# Designing a minibinder for the copper chaperone PCu(A)C

Target, PCu(A)C from Steroidobacter denitrificans: MPGCHAGYDDETRILNPRTTATPPDTVVAAAYMDIVSAHGDRLTGASTPAAERVEIHDSRLHNGVARMRPVQDVELASGRRFVFEPGGMHFMIVGLKQPLAANTRIPFILHFEHAGDISVELVVSAAGAGAVPHTHGDSHSPSAGHSH

Starting binder: NEEEELKELTKEFAELIERLKKGELSEEEVEKYLEEGWKRLIKKLKNEKEFSDVAWDAIFAYFMFLNLYEKIKKKKQQ

In silico complex, binder last:
């Protein structure tokens, strides 16, 4: 059996992992990506040190009404691009420990049955964070007069 | 009650999604609805460790509206 993960990285591809910036009091955020498992696998969960937990959610129509429900795992058919997107399967990050700042990255770990744990960085976009400005709090020039 | 308010939020976001698809909302209006919608939603979710199915539906509808707006905004910047 191979003793390194390099061949499995080529067999499991994570594309465009992303999330959105959040206001300071945010308790949830959504994350999206595409996953390709060349030989098939099962996504059994996800986690991030930035939050208390991650849940996988599936959307489905019921009498013309879209509903979102948690699922325990996702089967990834061999060689097919599985899309985690708004309106479909997606990740919900719950219990954020601090706000997600635009134009930053957060660590995100995917748990696969065969591939094991694969770490990616979610790109945090600015769009949709109407209450969270593009702050300079994480820059080299902190603003002490921003809040009193 | 809380459940009815969450169902109303879901319906409101679904209607906003349709209006946005039809080009019936200005950028300023969308951003206002996102801000107001988020405030109403988070008030019902703050300090909750577990969310009901109805709460998850409202969260989902909000993010659907947000992500459609992001898609439209990205196209205009190209």
């Amino acid at each position: 059996m191979p003793g390194c993960h390099a061949g499995y990285d080529d067999e499991t591809r994570i594309l465009n992992p992303r999330t959105t910036a959040t206001p300071p009091d945010t308790v949830v955020a959504a994350a999206y990506m595409d996953i390709v498992s060349a030989h098939g696998d099962r996504l059994t969960g996800a986690s991030t040190p930035a939050a208390e937990r991650v849940e996988i959610h599936d959307s489905r129509l019921h009498n013309g009404v879209a509903r979102m429900r948690p699922v325990q795992d996702v089967e990834l058919a061999s060689g097919r691009r599985f899309v985690f997107e708004p309106g479909g399967m997606h990740f919900m990050i719950v219990g954020l420990k601090q706000p997600l700042a635009a134009n930053t990255r957060i660590p995100f770990i995917l748990h696969f049955e065969h591939a094991g744990d694969i770490s990616v960085e979610l790109v945090v976009s600015a769009a949709g964070a109407g209450a969270v400005p593009h702050t300079h709090g994480d820059s080299h020039s902190p603003s002490a007069g921003h809040s009193h | 009650n809380e459940e009815e308010e969450l169902k109303e939020l879901t319906k409101e976001f679904a209607e906003l999604i349709e209006r946005l698809k039809k080009g019936e909302l200005s950028e300023e209006e969308v951003e206002k609805y996102l801000e107001e919608g988020w405030k109403r939603l988070i008030k019902k979710l703050k300090n909750e460790k577990e969310f009901s199915d109805v709460a998850w539906d409202a969260i989902f509808a909000y993010f659907m509206f947000l992500n459609l707006y992001e898609k439209i905004k990205k196209k205009k910047q190209q």

All structures and binding effects described here are computed, and none has been measured.

## Helix 3 and the loop before it

What does E50K/E70D do to the starting binder?

Prediction: Predicted affinity is essentially unchanged, so the starting design stays. Binder loop residue E50 pairs with target R53 but also lies near the like-charged target E55. Lysine gives up the salt bridge, perhaps offset by relief of that repulsion. In helix 3, the shorter D70 still rests on target A127.

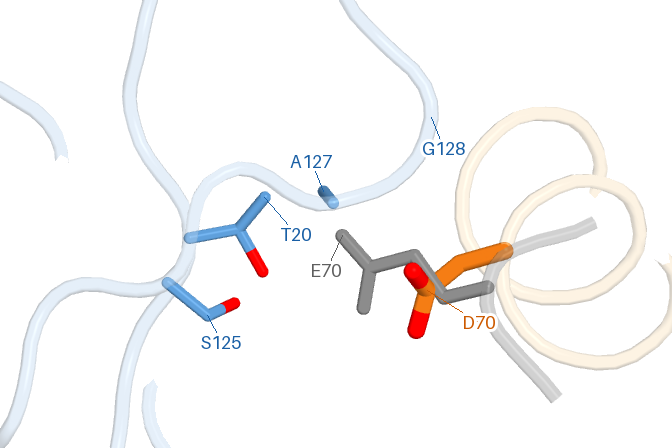
E70D near target A127 and G128, with the old side chain gray, the new one orange and target residues blue. Here and below, any dashes link polar atoms that lie close in one sampled model; the text counts only contacts that most of the models share.

How does W56A/D57E/E70L fare?

Prediction: This mutant is a far poorer predicted binder and has no reliable pose. In helix 3, W56 covers target H57, M68 and M92, whereas D57 only grazes the target. Losing the large ring is the likeliest cause, though it is not tested alone.

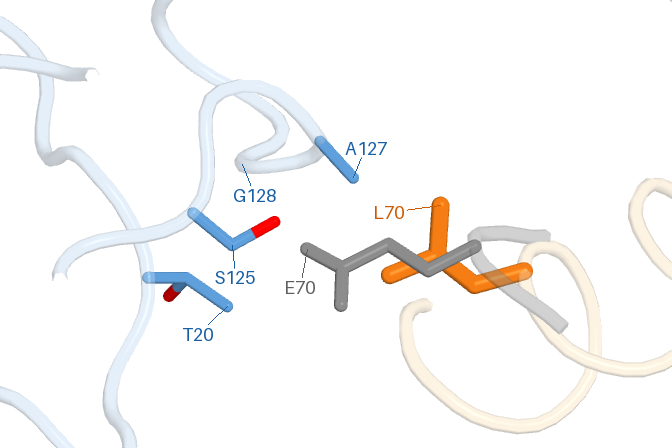
E70L beside target T20, A127 and G128.

What about E50R/F51I/F63L?

Prediction: The combination is predicted to diminish binding, and its placement is uncertain. It removes two rings: F51 in the loop, lying on target V28 and V94, and F63 in helix 3, lying on target A29, A30 and M92. It also puts a positive charge near target R53. Any of these could contribute.

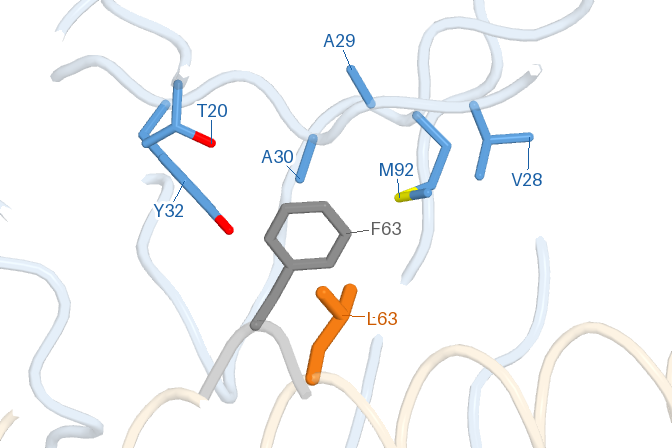
F63L among target A29, A30, Y32 and M92.

## Helix 2 and its neighbors

Does I42V/D53L make a difference?

Prediction: The mutant is predicted to bind about as well as the starting design, which is kept. In helix 2, the smaller V42 touches target D25 instead of V27. L53, in helix 3, adds a contact with target R69, without evident net benefit.

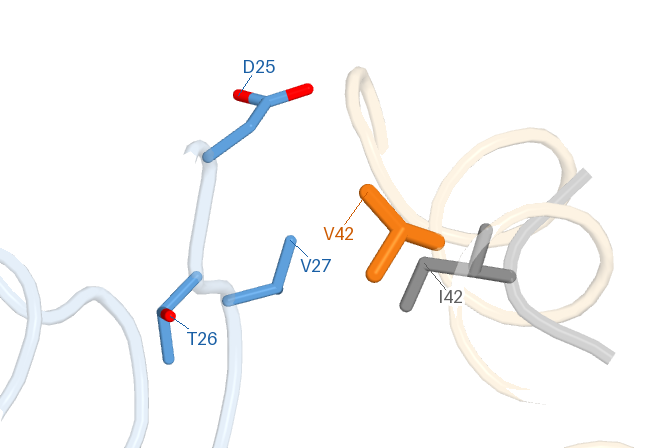
I42V next to target D25, T26 and V27.

What follows from I42L/L45M/F63W/L66Q?

Prediction: Predicted affinity decreases. With no dependable pose, the new contacts cannot be read. Tryptophan may be too bulky for the site by target A29 and A30, and glutamine makes the side chain facing target G128 polar, but the two helix 2 replacements could also matter.

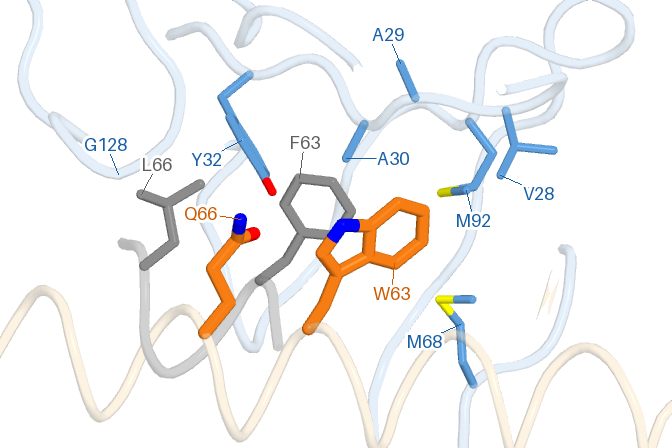
F63W and L66Q near target A30, M92 and G128.

How does the binder respond to W38L/E50N/F51I/M64S?

Prediction: It is predicted to bind much more weakly, and the model cannot place it with confidence. W38 in helix 2 spans target P23, T26 and V28, while M64 in helix 3 meets target G87. Shrinking both along with F51 probably strips away too much nonpolar surface.

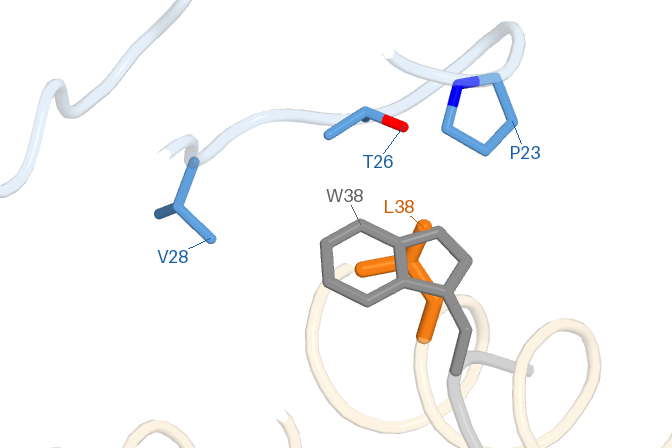
W38L facing target P23, T26 and V28.

What is the effect of I42M/M64F?

Prediction: The pair is predicted to boost binding and becomes the best design so far. M42 keeps the contact with target V27, while F64 extends beyond target G87 to L61 and P86. Binder helix 1 also engages target L61 and G64. The broader packing plausibly outweighs a lost salt bridge between binder K46 and target D25.

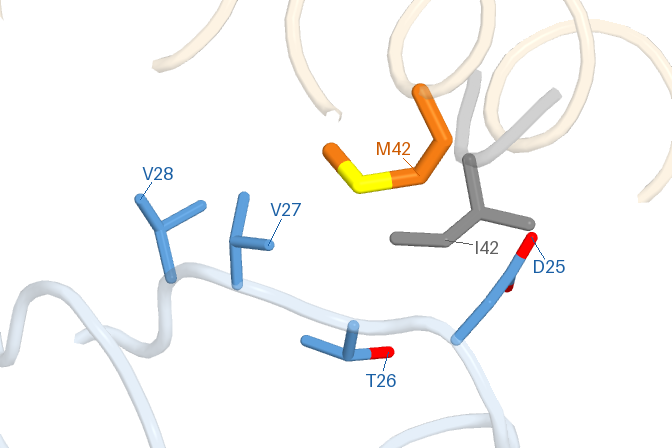
I42M alongside target residues D25 to V28.

What happens when E2L/E3D/F51Y is added?

Prediction: The result is a poorer predicted binder than the best design so far. Binder positions 2 and 3 make no lasting target contact before or after. Y51 keeps target V28 but loses V94, which may explain the decline, although the helix 1 replacements could act indirectly.

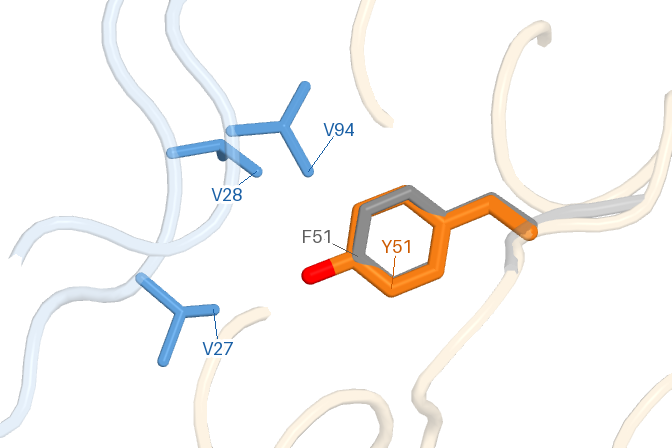
F51Y near target V27, V28 and V94.

## The aromatic face of helix 3

How does A14V/D53P/F60A/K71Q compare?

Prediction: Predicted affinity increases, and all four replacements are carried forward. F60 touches a broad target patch that includes S59 to L61, whereas A60 touches only R67 and M68. P53 gives up a salt bridge to target R69, V14 stays on target G64, and position 71 remains clear of the target.

Lost contacts hardly explain a gain, but the binder also shifts: W38 hydrogen-bonds to target T26 and F64 reaches target S59. The small alanine may allow this reseating.

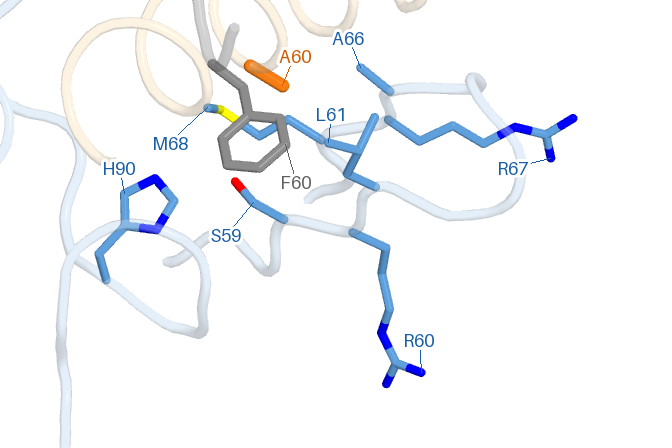
F60A beside target S59, L61, R67 and M68.

What does E31N/K46R/F64M/L66F change?

Prediction: Predicted binding holds steady, and the best design so far is retained. M64 meets the same target residues as F64 (S59, R60, L61 and G87), so a flexible nonpolar chain seems able to cover this patch. F66 trades target A129 for T20 and A127. Binder positions 31 and 46 have little or no contact either way.

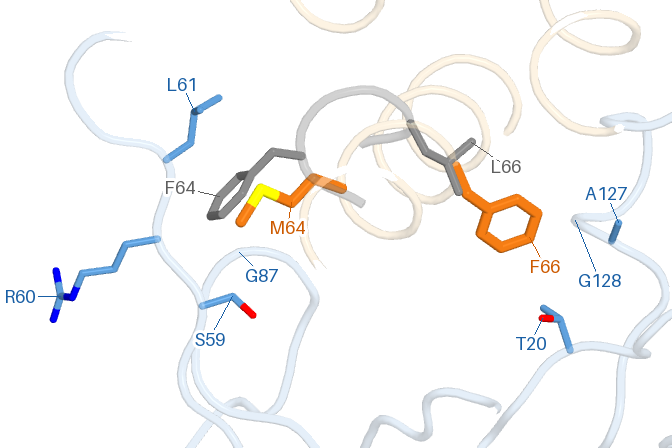
F64M and L66F with target T20, S59, L61, G87 and A127.

And E35M/F51Y/F63L?

Prediction: This mutant is predicted to bind more tightly and is now the best design so far. In a shifted pose, Y51 holds both target V28 and V94, L63 meets target M92 instead of A30, and M35 in helix 2 brushes target V132. Binder K46 regains its salt bridge to target D25. F51Y and F63L each appeared in a weaker mutant earlier, so their value probably depends on the surrounding residues.

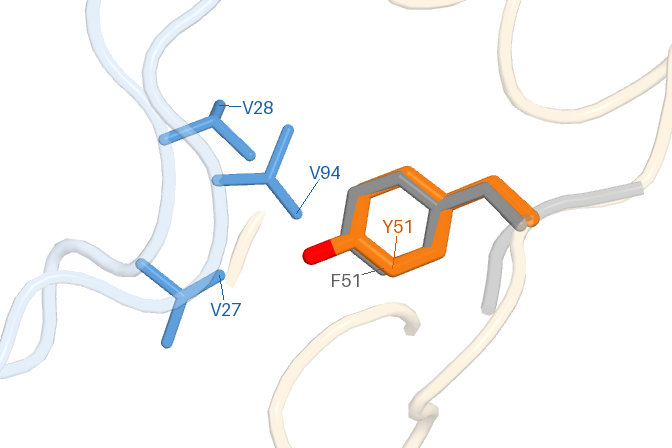
F51Y with target V27, V28 and V94.

## Around binder positions 42, 63 and 64

Where does M42I/N67Q lead?

Prediction: It is predicted to diminish binding. M42 now lies along target T26, V27 and V28, while isoleucine reaches only T26. Q67 keeps the helix 3 contact with target P86, which points to the lost reach of methionine as the likelier cause.

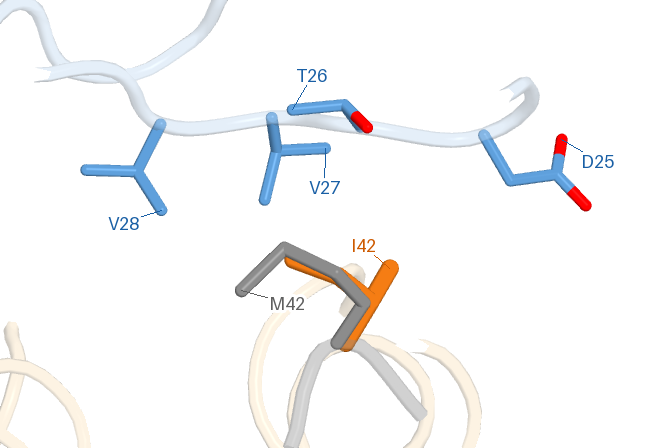
M42I against target T26, V27 and V28.

What comes of G23S/L25H/M42L?

Prediction: Predicted affinity decreases sharply. L42 sits on target D25 and T26, leaving both valines, and the salt bridge from binder K46 disappears. Binder loop positions 23 and 25 stay off the target, though replacing a loop glycine can strain a fold.

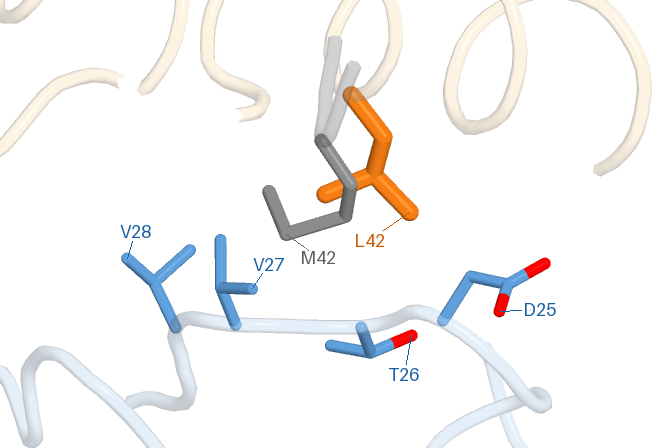
M42L by target D25, T26, V27 and V28.

How does S26T/F64M/E70S perform?

Prediction: The mutant is predicted to bind more weakly. M64 again keeps the contacts of F64, binder loop position 26 has none, and S70 loses only a faint touch on target A127 and G128. These local changes explain little. The binder does shift, however, parting W38 from target V28 and K46 from target D25.

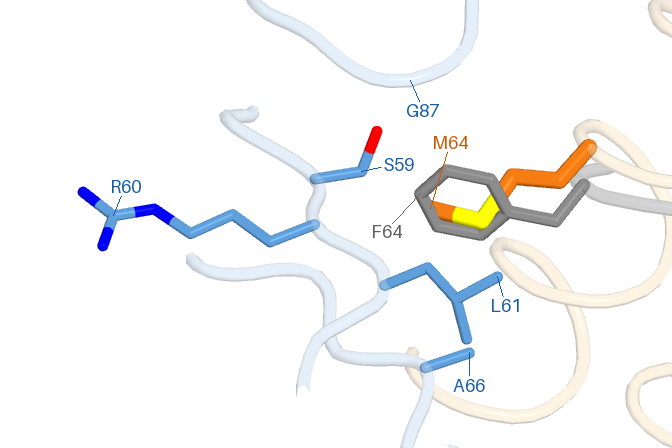
F64M near target S59, R60, L61 and G87.

What results from M42L/E50A/A61V?

Prediction: This is a much poorer predicted binder. L42 touches only target D25, and A50 cannot pair with target R53. The larger V61 presses on target A66 and may help displace the binder, as W38, Y51 and F64 each lose a contact. Leucine at 42 again misses the target valines.

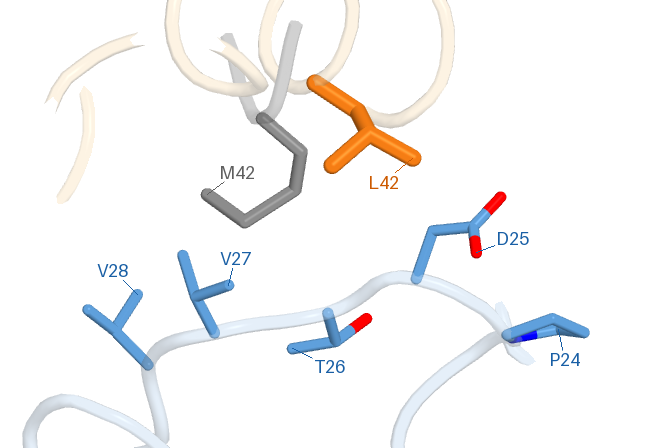
M42L beside target residues P24 to V28.

What does M35R/A55M/L63Y bring?

Prediction: These replacements are predicted to boost binding and are kept. As the pose adjusts, Y63 leaves the target M92 contact of L63, lies on target A30 and A129, and hydrogen-bonds to the A30 backbone. R35 only skims target G130 and V132, and M55 makes no steady contact. Tyrosine, which combines a ring with a polar tip, is the most plausible contributor.

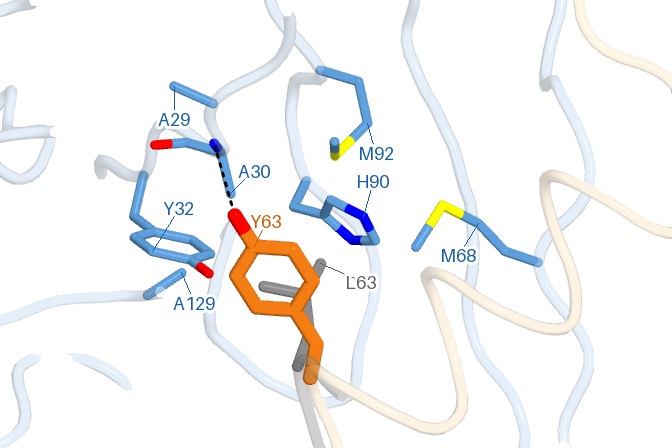
L63Y among target A30, Y32, M92 and A129.

## What this target wants

That mutant is the best overall, with a confidently modelled interface and far stronger predicted binding than the starting design.

Final binder: NEEEELKELTKEFVELIERLKKGELSEEEVEKYLREGWKRLMKKLKNEKEYSPVMWDAIAAYYFFLNLYEQIKKKKQQ

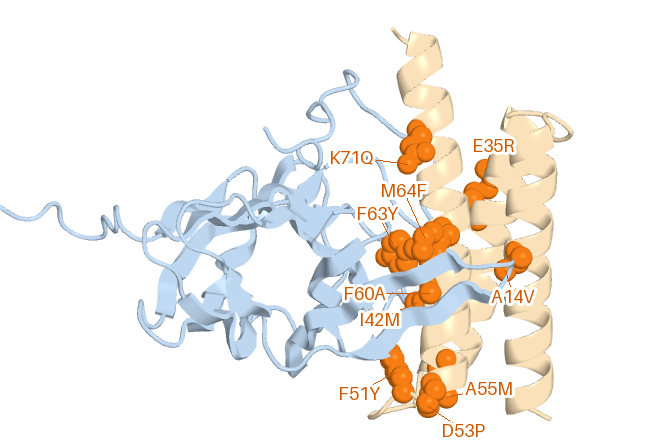
The final complex, with the target pale blue, the binder pale orange and side chains that differ from the start as orange spheres.

The predictions favor a mostly nonpolar face, although every mutant combines replacements and single-residue preferences remain inferences. On the binder, keep large rings at W38, over target P23, T26 and V28, and at W56, over target H57, M68, M92 and V94. Position 42 favors long, unbranched methionine reaching target V28, and position 51 an aromatic ring spanning target V28 and V94.

In helix 3, the favored pattern is a small residue at 60, tyrosine at 63 for the backbone of target A30, and phenylalanine at 64 against target S59 to L61, with methionine sometimes tolerated. Binder E50 and D57 supply salt bridges to target R53 and R69, though the first appears dispensable.

The predictions argue against shrinking either tryptophan, and against leucine at 42, isoleucine at 51 or tryptophan at 63, each of which appears only in poorer predicted binders.